A glutamate on a loop, its acidic side chain followed directly by a glycine with none, marks this site on RsmD, the 16S rRNA (guanine(966)-N(2))-methyltransferase from Bacillota. The binder is a 70-residue miniprotein. Every structure and outcome here reflects how a prediction model sees the interface, and none comes from an experiment.

Target sequence: MRVITGTARGRRLTTREGSETRPTPERVKEAIFSIIQFQVEGRRVLDAFAGSGQLGIEALSRGAAYADFLDSSKESVNVIQKNLEATGLAQRAAVHQTDALLFLQRKAIPYDLCFLDPPYRTGLLQQALPLCAAVMNPGGVIFCEHPDDETMPDCAGDFVKNRTYRYGKIMVTTFVHKDVSK

Starting binder: MRRLTLDMKARGKNARIARGAFRNMRRAIRYRFRKGASEEEIEEAFEEYADFYEKLATPDASVTMSLRFD

Folding the sequences together gives this model.
Amino acid sequence: MRVITGTARGRRLTTREGSETRPTPERVKEAIFSIIQFQVEGRRVLDAFAGSGQLGIEALSRGAAYADFLDSSKESVNVIQKNLEATGLAQRAAVHQTDALLFLQRKAIPYDLCFLDPPYRTGLLQQALPLCAAVMNPGGVIFCEHPDDETMPDCAGDFVKNRTYRYGKIMVTTFVHKDVSK
Amino acid sequence: MRRLTLDMKARGKNARIARGAFRNMRRAIRYRFRKGASEEEIEEAFEEYADFYEKLATPDASVTMSLRFD
């Protein structure tokens, strides 16, 4: 997999070893960043179930000011760090081996973009979404990747479901603040 | 009605990213201020952002941010 656009465009990203890793298809990543293409620069990003870090790294490459990467797996944390070094983006990033639900309960500078891409059908997305909404700036966007058989709520705190996009069996649902829905 | 002024100067490498970050921060802080956040709450939020972005600007750039209540 590769960085699509920005300062690290064309750089290769390492994935976890083994067949259990299922990276977001490049087509879906391209679609996510097409939705926000003029809204990435200067933003603070959370990649909450980061895996290889491809979503957060793409955001940094496109001019995001900073990204936090969360994963509970030591193997994933090592891969994310390697990819940040290989792309030259490490100084605008932090990698945390942590439970995302615990991390989201800490007080921190709010985020402008959040990617929620947990393992499917675990209930993690439904638990993480309201916690994520609580740490978002009002002008921010939450991206939820989910299978077509998982229903997303209509709202999470002050954030409301905006649109759902379909890419085969992969769905992407966006959430935006009820008072700033542009 | 209460007023809030946020200013920033950025030079060198990453100045474009820093200016983008400032615009996003200003929008967020102005929203909270308009919705009734106290001056103290706004100062705390501003200081967290400023510390963060000043650390990101070194060593090849300078970023200075300031906050003033009118």

The binder's first helix runs past target residues E41, G42, N137, P138 and D179, while its second faces the target's Y66, R92 and I109. All mutations are in the binder. Each mutant is built from and compared with the template, the best design so far.

The first mutant combines K35→G, Y49→W and T58→S. Y49 packs on target I109 and hydrogen-bonds to target N137, while K35 and T58 only graze the target's D179 and Q91. It ranks worse, with no reliable placement on the target. Tryptophan is bulkier and lacks tyrosine's hydroxyl, a plausible cause, though the mutations cannot be separated.

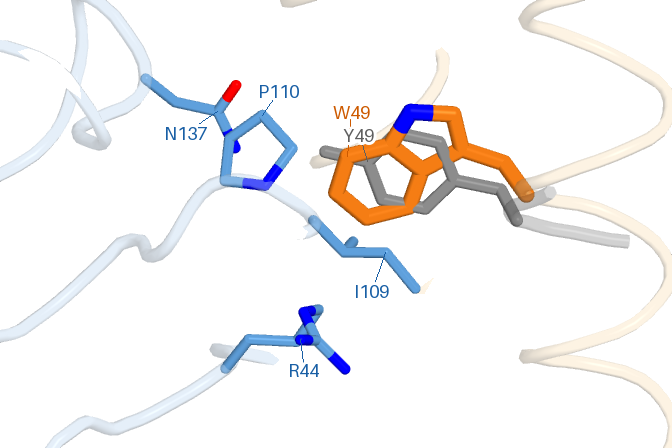
Y49→W near target R44, I109, P110 and N137, with the old side chain gray, the new one orange and target residues blue. Dashes in these pictures mark polar contacts in a single prediction; the text goes by what most predictions agree on, which may be fewer bonds.

A28→G, E48→Y and F52→Y alter residues that rest on the target: A28 on N137, E48 on I109, and F52 on R44, Y66 and I109. The modelled interaction gets weaker and the binder's position becomes uncertain. Glycine may loosen the helix, or the tyrosines may crowd the area around target I109.

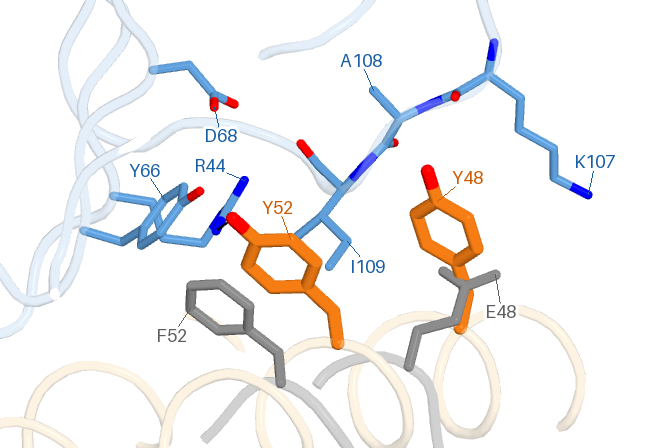
F52→Y and E48→Y near target R44, Y66 and I109.

G20→N and N24→R sit by the target's E41–G42 loop, which G20 hardly reaches and whose backbone N24 hydrogen-bonds to. The ranking is about the same, so the template stays. N20 hydrogen-bonds to target E41, and R24 to the backbone of target Q39 and E41. R24 also lies near the target's positive R43, which may offset the gain.

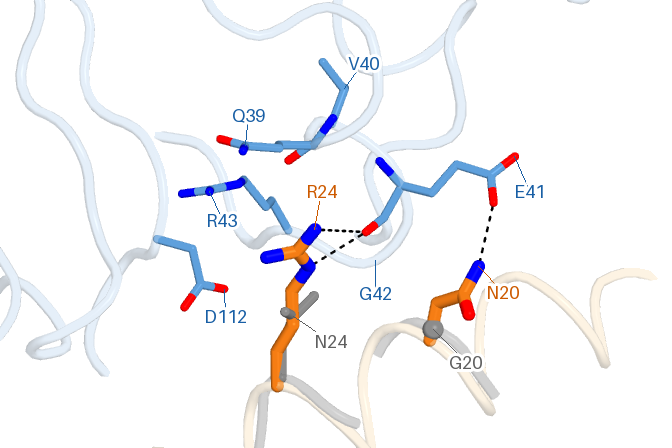
N24→R and G20→N near target Q39, E41, G42 and R43.

A21→N, A28→L and L56→A change the binder's contacts with target G42, N137 and the Y66/R92 pair, respectively. Together they are expected to hurt, and no convincing complex emerges. The alanines may sit too close to the target to allow larger side chains, and shortening L56 removes packing surface.

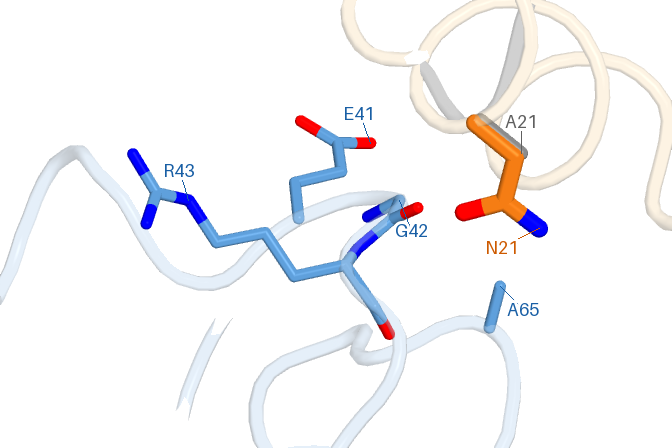
A21→N laid onto the template's pose, near target E41, G42, R43 and A65.

K35→R, Y49→G and L56→I affect a faint contact with target D179, the tyrosine on target I109 and N137, and the leucine on target Y66 and R92. This mutant ranks worse and has no dependable pose. The other substitutions are conservative, so suspicion falls on the loss of Y49's ring and hydroxyl.

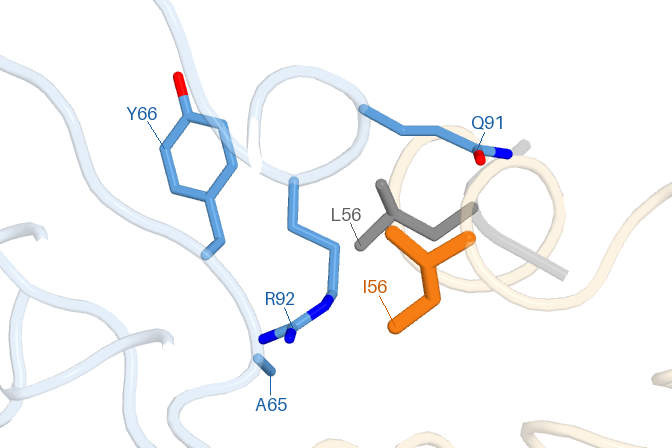
L56→I near target A65, Y66, Q91 and R92.

N24→R returns with R32→Y and A61→N. N24 bonds to the target's E41–G42 backbone, while R32 and A61 make no lasting contact. The modelled interaction gets stronger, and this becomes the template. R24 bonds to the backbone of target Q39 and E41 and packs on target R43 and D112. Y32 lies on target P138, and N61 stays off the interface. Since R24 brought no gain alongside N20, the favorable pairing of an aromatic ring with proline is an attractive but unproven explanation.

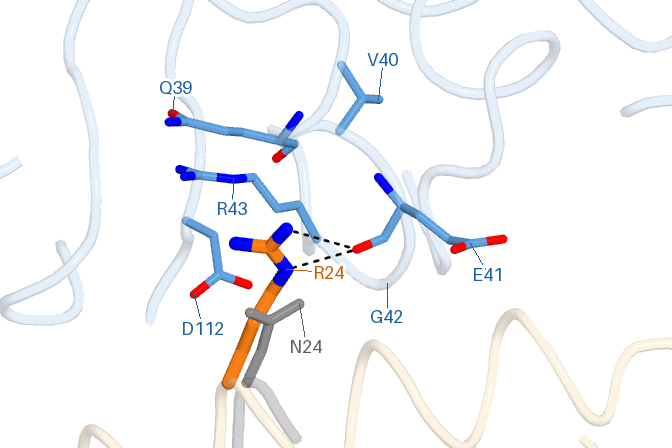
N24→R near target Q39, E41, R43 and D112.

R16→N, A28→S and Y49→W replace a salt bridge to target E41, a small contact with target N137, and the tyrosine touching target I109, P110 and N137. The mutant ranks far worse, and the model cannot place it with confidence. Asparagine cannot supply R16's charge, and Y49's hydroxyl is gone again; either could matter.

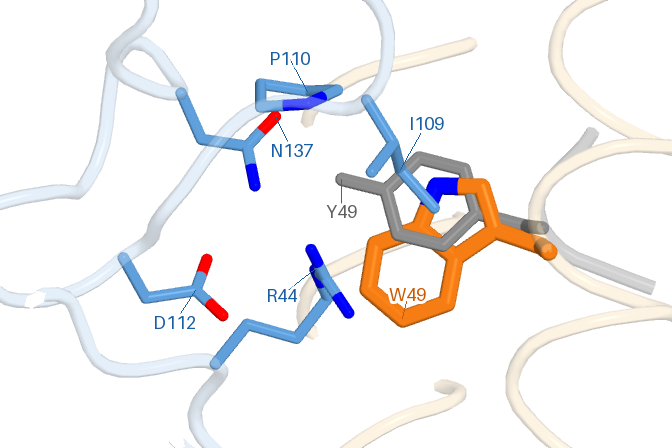
Y49→W near target I109, P110, D112 and N137.

R23→K, Y31→R and Y32→W come next. R23 just brushes target E41, both tyrosines pack on target P138, and Y31 also touches target H177 and V180 and hydrogen-bonds to target D179. The modelled interaction gets much weaker, leaving no trustworthy pose. Arginine could in principle pair with D179, but probably cannot replace the ring's packing.

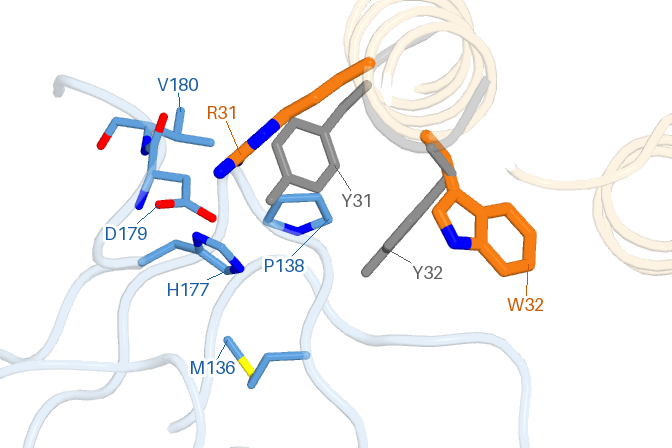
Y31→R and Y32→W laid onto the template's pose, near target P138, H177, D179 and V180.

G20→N is now combined with I29→L and E48→A. G20 is marginally in contact with target E41 and G42, as is E48 with target I109, and I29 has no steady partner. The set is expected to help and is carried forward. N20 hydrogen-bonds to target E41, A48 packs on target I109, and L29 stays out of contact. Alanine may suit that hydrophobic neighbor better than glutamate, and replacing glycine may steady the helix.

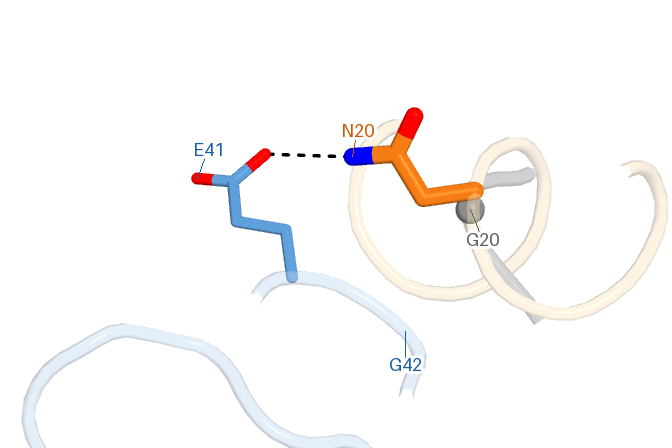
G20→N beside target E41 and G42.

In A28→W, A48→G and L56→G, the alanines being replaced rest on target N137 and I109, and L56 skims target A65, Q91 and R92. The result ranks far worse, without a credible docked structure. Tryptophan probably overfills the space at 28, while the glycines may destabilize the second helix.

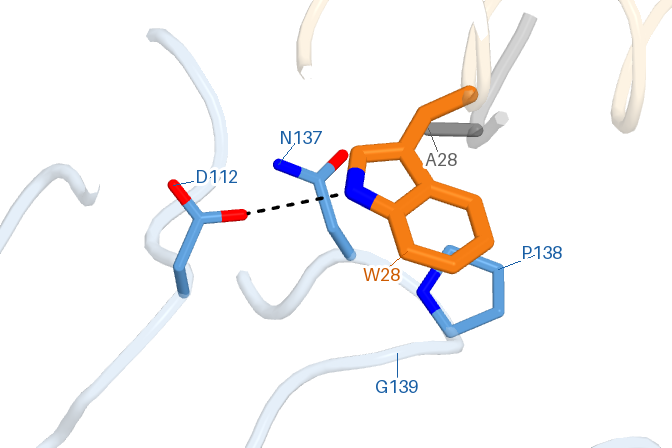
A28→W near target D112, N137, P138 and G139.

Y31→R, Y32→M and L56→E remove both rings from target P138, along with Y31's bond to target D179 and L56's light contacts around target R92. These mutations are expected to hurt badly, and the pose is unresolved. This again suggests that the proline favors aromatic neighbors, although the new charge at 56 could contribute.

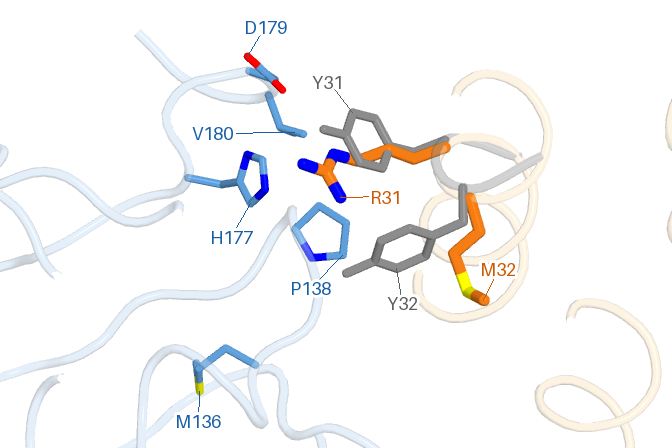
Y31→R and Y32→M laid onto the template's pose, near target P138, H177 and D179.

A18→Y and E47→S change residues with no steady target contact. The mutant ranks better and becomes the template. Y18 only grazes target R92, and S47 remains off the interface. Binder R24 and L56 gain packing on target G42 and Y66, while a salt bridge from binder K35 to target D179 disappears. The contacts offer no clear explanation.

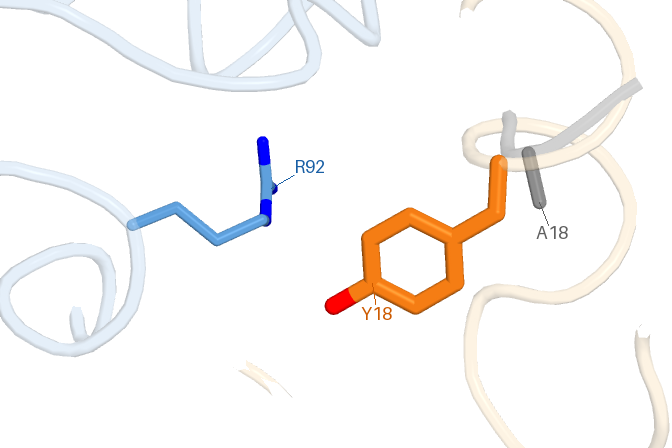
A18→Y beside target R92.

Y18→D, A21→L and Y32→T alter a slight contact with target R92 and the packing on target G42 and P138. The modelled interaction is much weaker, with no settled arrangement of the chains. Leucine may hold the helix away from G42, and threonine offers P138 no ring.

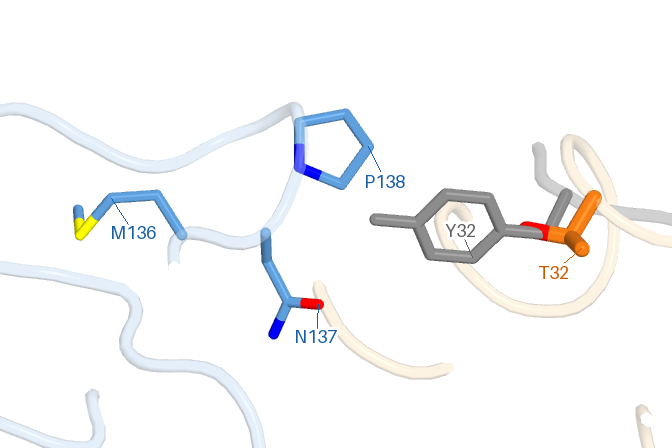
Y32→T laid onto the template's pose, near target M136, N137 and P138.

T58→G, P59→K and S62→T lie in the binder's loop and strand after the second helix, where only T58 brushes the target, at Q91. They are expected to help and are all kept. None of the new residues makes a steady contact, but binder K35 regains its salt bridge to target D179. Any benefit is probably indirect.

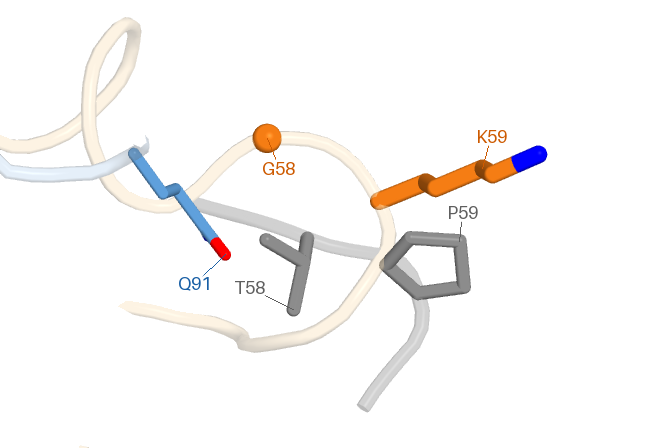
T58→G and P59→K near target Q91.

K13→H and L56→Q replace a loop residue off the interface and the leucine packed on target Y66. The modelled interaction is essentially unchanged, and neither is kept. H13 finds no partner, while Q56 hydrogen-bonds to the backbone of target A65 and packs on target R92. A polar contact apparently can stand in for hydrophobic packing here.

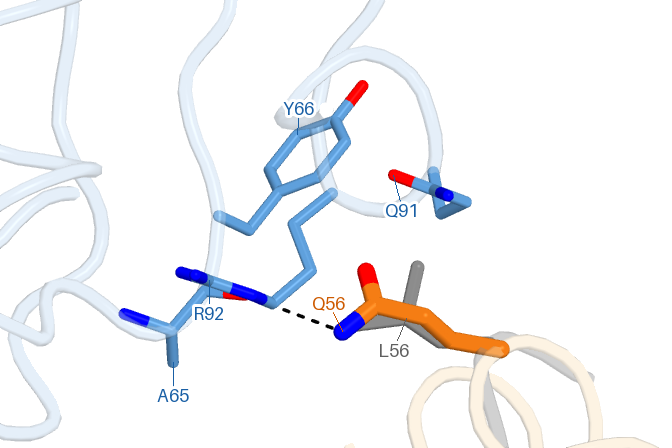
L56→Q near target A65, Y66, Q91 and R92.

R16→K and N20→R both face target E41, which has a salt bridge from R16 and a hydrogen bond from N20. The mutant ranks level with the template, which is retained. K16 and R20 each form a salt bridge to E41, suggesting that a second positive charge adds little over asparagine.

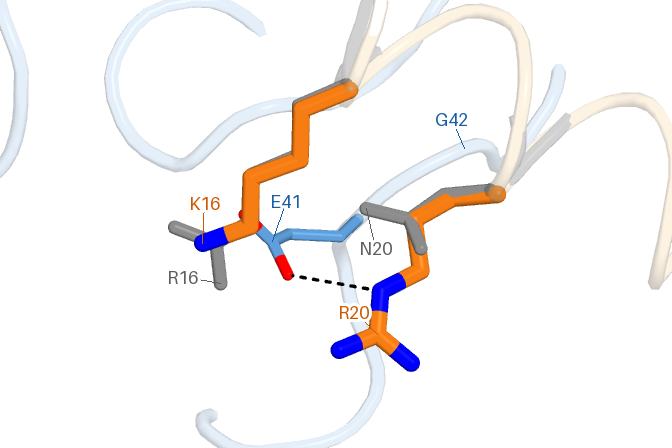
N20→R and R16→K near target E41 and G42.

F22→L and F33→Y affect first-helix residues that make no lasting contact with the target. The modelled interaction strengthens, making this the template. Both new residues stay off the interface, but binder Y32 gains a hydrogen bond to target N137, F52 packs on target R44, and Y53 loses packing on target A65. A subtle shift of the helices may be responsible.

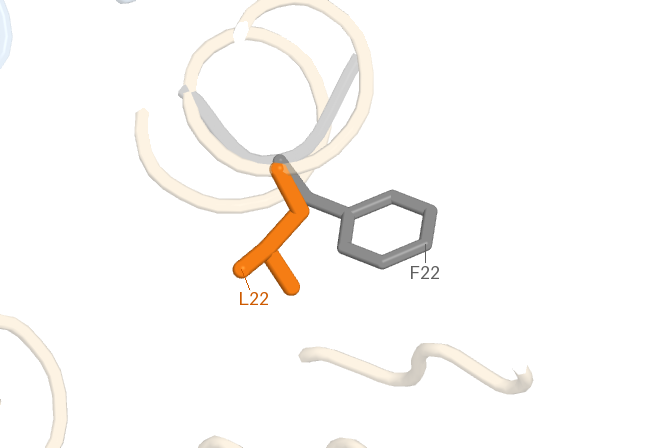
F22→L, with no target residue close enough to be drawn.

R24→I, Y53→I and L56→F replace the arginine bonded to the backbone of target Q39 and E41, a tyrosine skimming target G42, R44 and A65, and the leucine on target Y66 and R92. The mutant ranks far worse. I24 still packs on target G42 and R43, but its side chain cannot hydrogen-bond. I53 loses contact, F56 keeps only target Y66, and binder Y32 loses its bond to target N137. The missing hydrogen bonds likely outweigh any relief of repulsion from target R43.

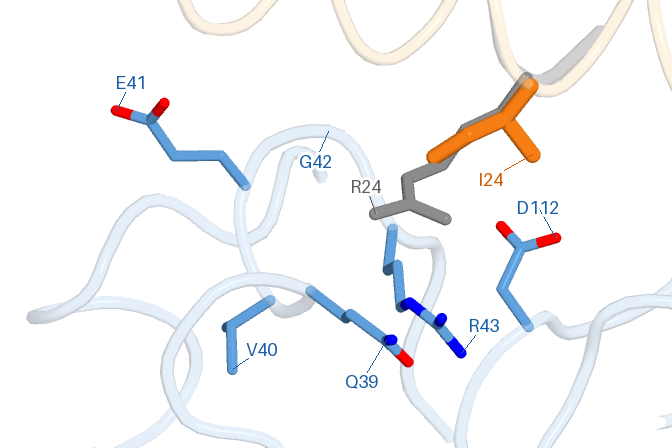
R24→I near target Q39, E41, G42 and R43.

The best design is therefore the template that gained F22→L and F33→Y. It ranks far better than the start, and its interface is predicted with confidence.

Final binder: MRRLTLDMKARGKNARIYRNALRRMRRALRYYYRKGASEEEIEEAFSAYADFYEKLAGKDNTVTMSLRFD

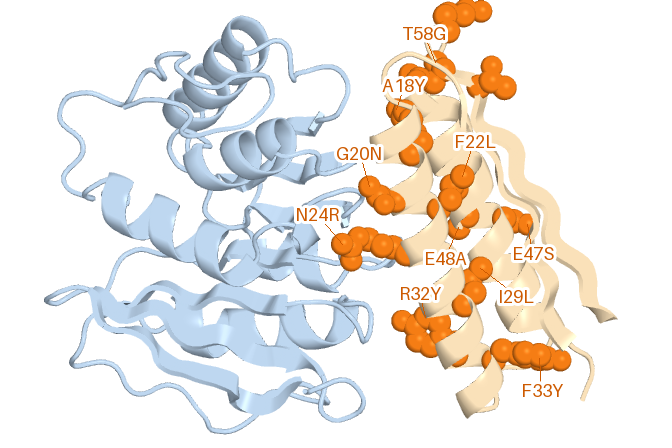
The final complex, with the target pale blue, the binder pale orange and side chains that differ from the start as orange spheres.

The predictions favor a binder that meets target E41 with a positive side chain at 16 and a hydrogen-bond donor at 20, and reaches the neighboring target backbone with a donor such as arginine at 24. Alanines at 21 and 28 suit the close approach to target G42 and N137. Tyrosines at 31 and 32 cover target P138 and bond to target D179 and N137, with K35 also pairing with D179. On the second helix, A48, Y49 and F52 gather around target I109, Y49 bonds to target N137, and position 56 accepts leucine or glutamine.

The changes to avoid appear to be bulk at 21 or 28, replacing the tyrosines at 31, 32 or 49, a nonpolar residue at 24, and new glycines in the helices. These were all tested alongside other mutations, so each warning is an inference.